# Designing a minibinder against HndA

The target is HndA, a subunit of an NADP-reducing hydrogenase from an unclassified Ferrovum; the sequence used may be a single domain.

Target sequence: MDTVEFHHESVIRQAAERYRDVPGALLPILHHIQDTIGFIPNQTASELSPILNLSRAEIHGVITYYHHFKQTAPAKHTVAICQAEACQARGCRSLTKDATAMLAGDHDWHIEHAYCLGLCATGPAIEINGQLKAHVTSEKLQKWIKDAKENA

Starting minibinder: GPSKKERKRIKKIKKAKKLNKEIDKLEKILDKLLPKYLTAQKNGDKKLAKRIMKNYEKIDKQEEKLERKKRRALQ

Co-folded model of the target and the binder:
Amino acid sequence: MDTVEFHHESVIRQAAERYRDVPGALLPILHHIQDTIGFIPNQTASELSPILNLSRAEIHGVITYYHHFKQTAPAKHTVAICQAEACQARGCRSLTKDATAMLAGDHDWHIEHAYCLGLCATGPAIEINGQLKAHVTSEKLQKWIKDAKENA
Amino acid sequence: GPSKKERKRIKKIKKAKKLNKEIDKLEKILDKLLPKYLTAQKNGDKKLAKRIMKNYEKIDKQEEKLERKKRRALQ
Repeated sequence: MDTVEFHHESVIRQAAERYRDVPGALLPILHHIQDTIGFIPNQTASELSPILNLSRAEIHGVITYYHHFKQTAPAKHTVAICQAEACQARGCRSLTKDATAMLAGDHDWHIEHAYCLGLCATGPAIEINGQLKAHVTSEKLQKWIKDAKENA
Repeated sequence: GPSKKERKRIKKIKKAKKLNKEIDKLEKILDKLLPKYLTAQKNGDKKLAKRIMKNYEKIDKQEEKLERKKRRALQ
């Protein structure tokens, strides 16, 4: 068991202990695990099964039913592109296509759509790793993506 | 040693790196201005919001000039 697996197992056990007396504790336990680790580790069902007296299949079914739960580590980087109507008129759709092409196959990045960042008059607008950007071009975005990789 | 063609490319890369440092300075200023702009808008301070955006546009144009200079240096 490596250090990361030991840490994840410790968090899973701590979550189970915290909610052990709560009927229907599985959902609170899964929320605690994800809030702490950032996702639901793959050993979660096997660790919780004997504690909660639920089958691995039942636990896995709950994890996969709720879209909120993530079973893989979140992407290292995020870009959110404004899809508001005013931003679309300024070329957000084209920027989204370019971003998708730039990041194709790059599992370190997650592209998402944002609705109104408050910057539509200065569109296209994005948020990259928590930082707002306005008057975005594909050339600027390419540079910021490259900069984020070099600084990681 | 390196060929004449290789020395010329290294010199172009050095120039582009210096320009990137200047661009990064301007980007940091722009990054600080956007939250201030949004705060001014939220507070209804239209004069401040307009002043901030005017400054933003000025710096954004300076950055674009540097980006063009960088592209030419790498050609």

The site on the target spans loop residues (L117, G118, L119, T122, A134, H135), strand residues (Q131, L132, K133) and helical residues (E139, K140, K143, W144, D147). The binder faces it with two helices. Residues numbered above 100 here are the target's, and all others belong to the 75-residue binder.

Every structure and binding effect below is computed, not measured. Each design is built from and compared with the parent sequence, meaning the best one so far.

## Design 1

What do the swaps I23M and L34M do?

The design is predicted to bind more weakly. In the parent sequence, helix 1 sets I23 against the target's K143 and L34 against L119, L132, K133 and A134. Methionine is also hydrophobic, but its flexible chain may fit less snugly. No reliable pose emerges to check this, and both swaps are dropped.

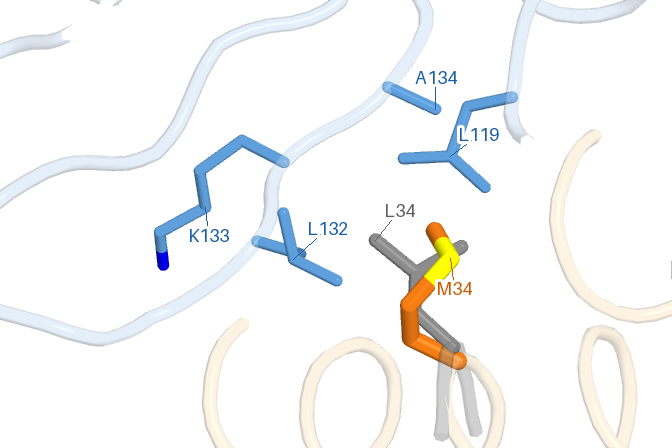
L34M beside target L119, L132, K133 and A134, with the old side chain gray, the new one orange and target residues blue. Only one of the repeated predictions is pictured each time, with dashes for its possible hydrogen bonds; only those that persist from model to model count as bonds in the text.

## Design 2

How does the binder fare with N20Y, D31L and D60R?

Weaker binding is predicted, and the binder's placement becomes uncertain. N20 only grazed the target's K143, but D31 formed a salt bridge with K133, and D60 with K140. Leucine cannot pair with a lysine and arginine would repel one, which may explain the loss. The parent sequence stays.

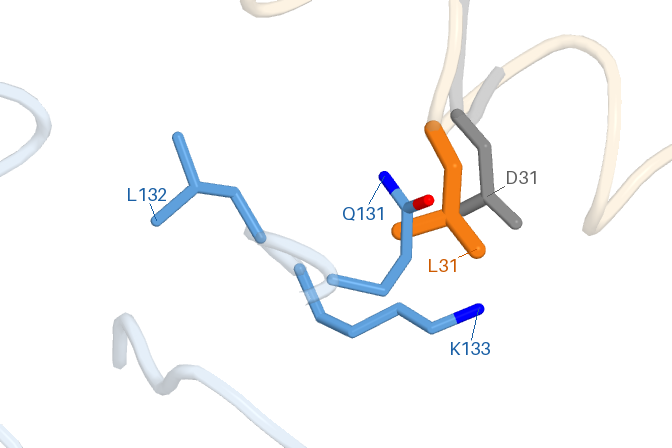
D31L, laid onto the earlier design's pose, with target Q131, L132 and K133.

## Design 3

What follows from D24N and E67W?

This design is predicted to bind far more tightly. On helix 1, D24 paired with the target's K143 but sat near the like-charged D147; neutral N24 hydrogen bonds to K143 without that repulsion. On helix 2, E67 lay near the acidic E139, whereas W67 rests on E139, K140 and K143, whose carbon stretches can support a broad ring. Binder E63 also gains a salt bridge to K140, while I23 eases off K143.

Charge relief and new packing probably both help, though neither swap is tested alone. This becomes the parent sequence.

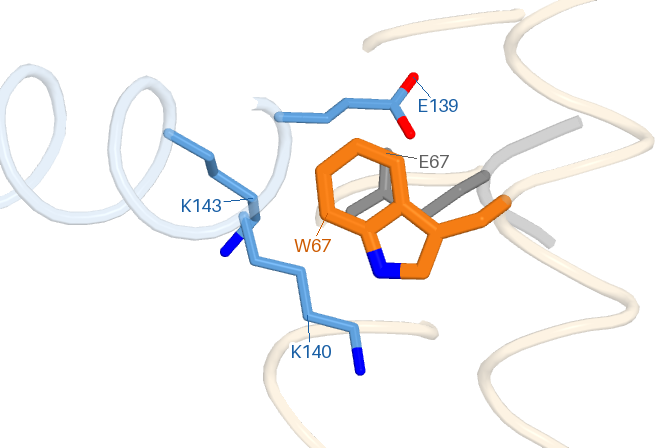
E67W with target E139, K140 and K143.

## Design 4

What happens with N20Q, L38Y and Y56F?

The binder is predicted to bind much more weakly. Q20 now leans on the target's K143, and F56 keeps the tyrosine's contacts with A134 and H135. Y38 touches L117 and G118, giving up the leucine's contact with L119, so the ring may be too bulky for this loop. Although binder D60 gains a hydrogen bond to H135, N24 and E27 lose their polar links to K143. None of the swaps is kept.

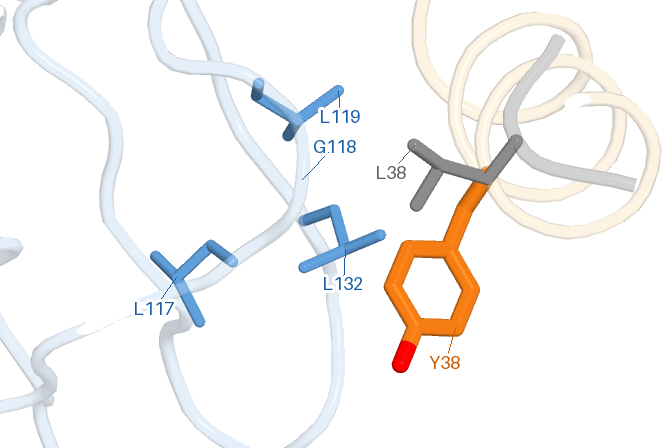
L38Y with target L117, G118, L119 and L132.

## Design 5

Where do E27Y and W67E leave the binder?

Predicted binding is far weaker, and no dependable pose is found. E27 formed a salt bridge with the target's K143 and both hydrogen bonded to and rested on W144. Tyrosine lacks its charge, while W67E trades a packed ring for the acid that once sat near E139. Either could be costly, and both are discarded.

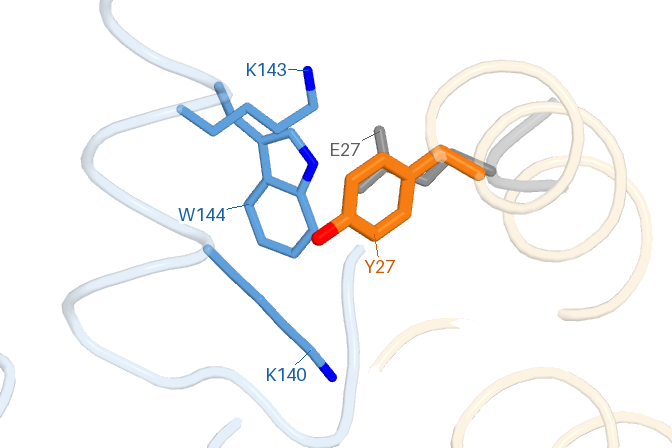
E27Y with target K140, K143 and W144.

## Design 6

What is the effect of I23L with L34F?

The pair is predicted to bind far more weakly. I23 only brushed the target's K143, whereas L34 nestled among L119, L132, K133 and A134. With methionine also part of a weaker design, position 34 may need leucine's particular shape. However, position 23 changes both times, and neither complex is placed with confidence. The parent sequence stands.

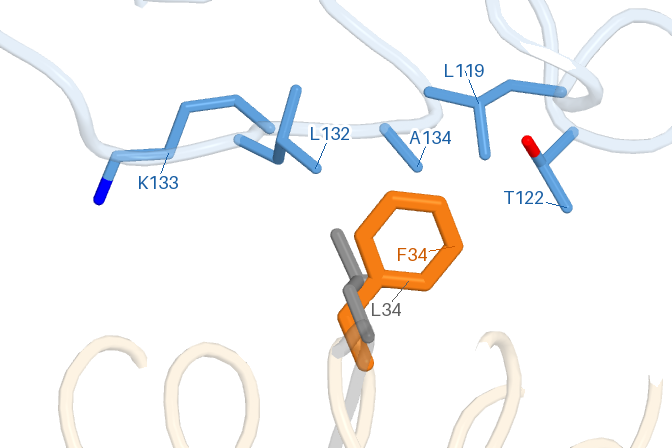
L34F with target L119, T122, L132, K133 and A134.

## Design 7

How do N20L and I23V play out?

They are predicted to weaken binding. Both helix 1 positions go from skimming the target's K143 to lying against it. Binder K70 gains a salt bridge to E139, while E63 loses its bridge to K140. These contacts do not clearly explain the decline, and the swaps are set aside.

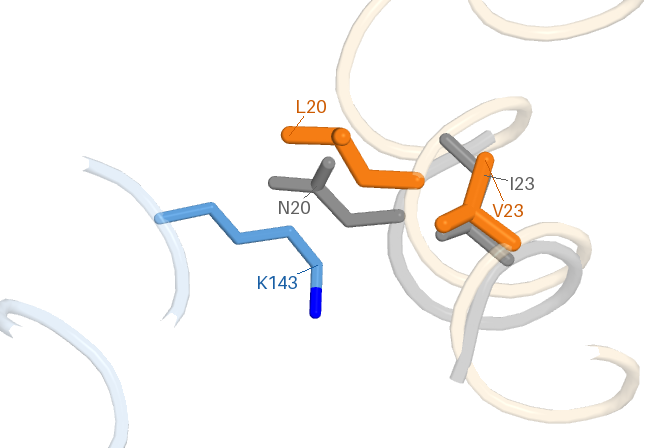
N20L and I23V with target K143.

## Design 8

What comes of N20S, L38V and K70R?

The design is predicted to bind more tightly. S20, like the asparagine, hardly meets the target's K143, but R70 lies against it where K70 only grazed it. The smaller V38 keeps the leucine's contacts with G118 and L119, and nearby binder Q41 gains a hydrogen bond to the G118 backbone, perhaps because valine leaves more room. Binder E64 takes over from D60 and E63 in pairing with K140.

The credit cannot be divided, and all three swaps enter the parent sequence.

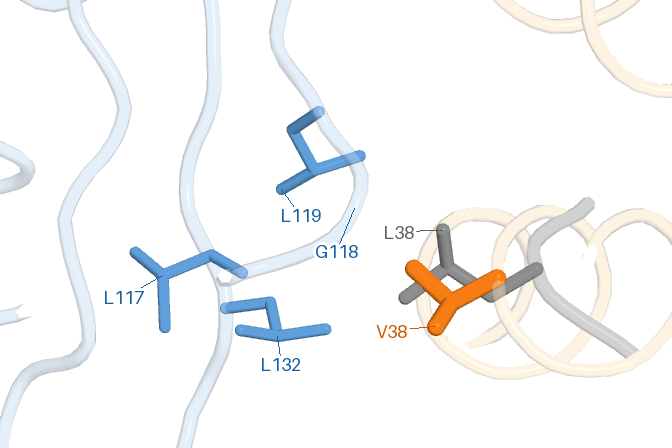
L38V with target L117, G118, L119 and L132.

## Design 9

What do I13E, L30M and D31N bring?

Predicted binding is about the same. Positions 13 and 30 make no lasting target contact before or after. D31 touched the target's Q131, shared a backbone hydrogen bond with it and formed a salt bridge with K133. N31 hydrogen bonds to both, suggesting that a similarly sized amide can stand in for the acid. The parent sequence is retained.

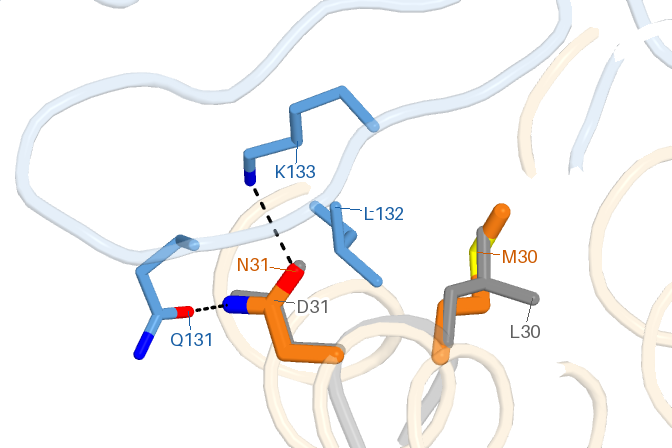
D31N and L30M with target Q131, L132 and K133.

## Design 10

How does the binder respond to N24Y, Y37Q and R71F?

It is predicted to bind much more weakly. Y24 loses the asparagine's hydrogen bond to the target's K143, Q37 scarcely reaches the L119 that tyrosine covered, and F71 cannot replace arginine's salt bridge to E139. Binder Q41 also lets go of G118. E63 regains its bridge to K140, but apparently this cannot offset the losses, and the design is dropped.

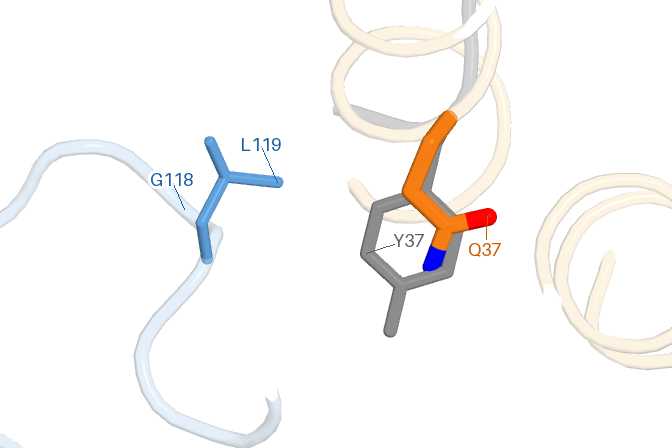
Y37Q with target G118 and L119.

## Design 11

What results from D31T, M53T and R71Y?

Far weaker binding is predicted. T31 still touches the target's Q131, but loses the backbone hydrogen bond and holds K133 by a hydrogen bond instead of a salt bridge. On helix 2, the shorter T53 gives up methionine's contact with T122, and Y71 rests on E139 without pairing with its charge. Binder R68 takes up that pairing, while Q41 loses G118. The losses probably add up, and no swap carries forward.

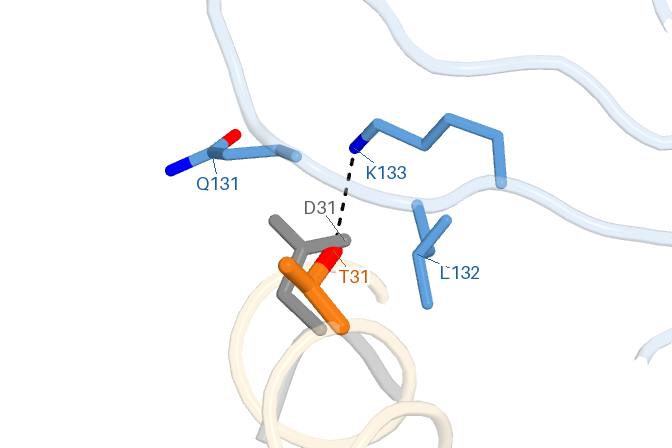
D31T with target Q131, L132 and K133.

## Design 12

What happens when Y37E, E57I and D60M are combined?

The combination is predicted to bind more weakly. E37 barely reaches the target's L119, a hydrophobic partner better suited to the old ring. I57 cannot make glutamate's hydrogen bond to H135, and binder V38 slips off G118. M60 lies on H135, which the aspartate only skimmed, but this seems too little compensation. The parent sequence holds.

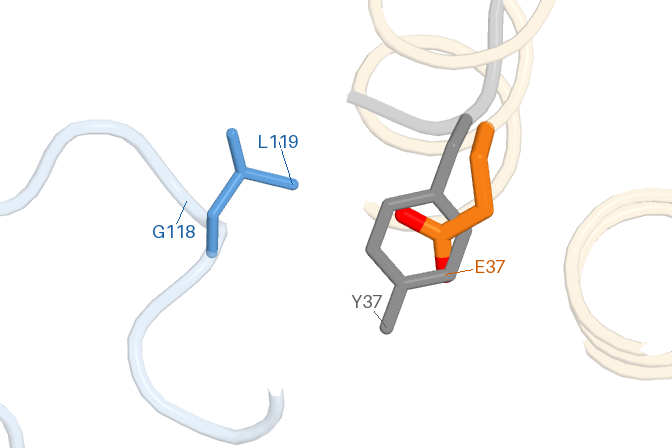
Y37E with target G118 and L119.

## Design 13

What do N24R and E27Y do together?

Binding is predicted to be much weaker, with no trustworthy pose. In the current parent sequence, N24 hydrogen bonds to the target's K143, and E27 pairs with K133 while resting on W144. The swaps put a positive charge near one lysine and remove the other's acidic partner, a plausible cause. Neither is adopted.

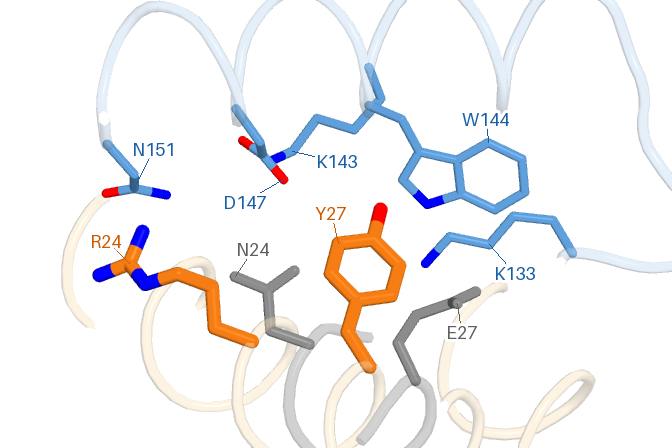
E27Y and N24R with target K133, K143, W144, D147 and N151.

## Design 14

How do D31E, V38E and D60N turn out?

This design is predicted to bind far more weakly. The longer E31 keeps the salt bridge to the target's K133 but loses hold of Q131. E38 abandons valine's packing on G118 and L119 and merely brushes L117 and L132, nonpolar neighbors unlikely to suit an acid. N60 and binder E57 gain packing on H135, and Y56 on A134, evidently without making up the difference. The swaps are left behind.

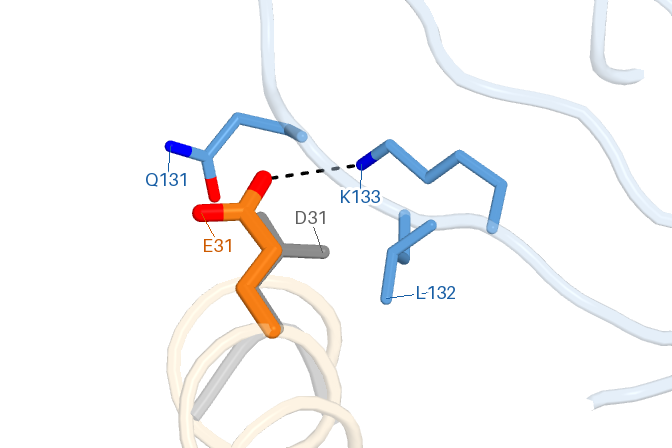
D31E with target Q131, L132 and K133.

## Design 15

What is the outcome of D31N with D60E?

Little changes in predicted binding. N31 still rests on the target's Q131 and hydrogen bonds to K133 in place of the salt bridge. E60 reaches farther than aspartate, lying against H135 and hydrogen bonding to it, while binder Y56 loses its packing there. The gains and losses may roughly cancel, and the parent sequence stays.

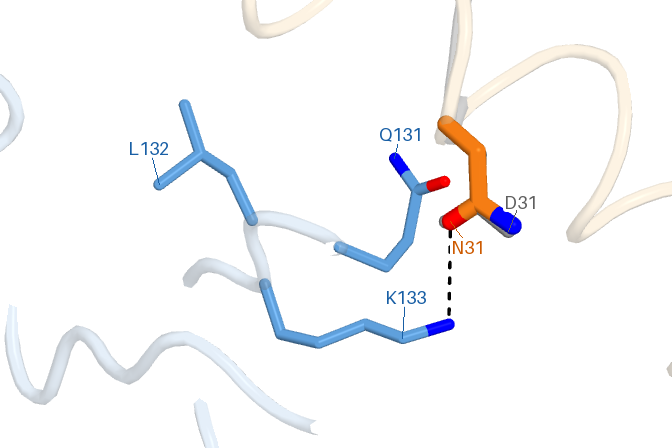
D31N with target Q131, L132 and K133.

## Design 16

What follows from E27Y, R70H and R71Y?

The binder is predicted to bind far more weakly, and its position is unresolved. E27 and R71 formed salt bridges with the target's K133 and E139, which tyrosines cannot do, and the shorter H70 may not reach K143 as arginine did. Every design containing E27Y fares much worse, though always alongside other swaps. This one is also dropped.

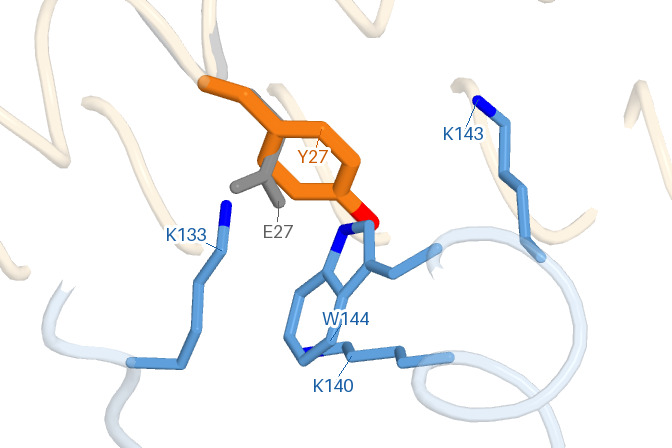
E27Y with target K133, K140, K143 and W144.

## What this target wants from a binder

The best overall is design 8, carrying N20S, D24N, L38V, E67W and K70R. It is predicted to bind far more tightly than the start, with a confidently modelled interface.

Final sequence: GPSKKERKRIKKIKKAKKLSKEINKLEKILDKLLPKYVTAQKNGDKKLAKRIMKNYEKIDKQEEKLWRKRRRALQ

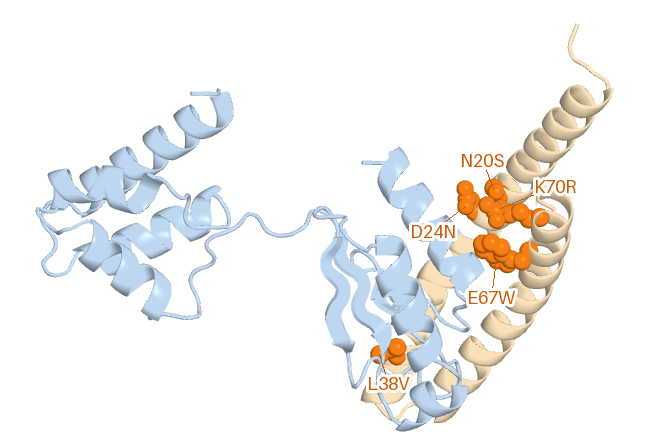
The whole final complex, with the target pale blue, the binder pale orange and side chains that differ from the start as orange spheres.

Because swaps always come in groups, each preference is an inference. Along the target's loops and strand, the predictions favor fitted nonpolar packing: leucine at binder position 34, tyrosine at 37, compact valine at 38 and methionine at 53. Polar partners complete this patch, with aspartate or asparagine at 31 for Q131 and K133, Q41 for the G118 backbone, and E57 beside Y56 for H135.

Against the target's helical residues, the predictions favor neutral asparagine at 24, a broad tryptophan at 67 and arginine at 70, all touching K143. They also favor matched charges, with binder E27 opposite K133, E64 opposite K140 and R71 opposite E139.

The predictions argue against tyrosine at 27, aromatic rings at 71, other shapes at 34, a ring or acid at 38, and polar replacements for the ring at 37. They also disfavor keeping acids at both 24 and 67, close to the target's own D147 and E139.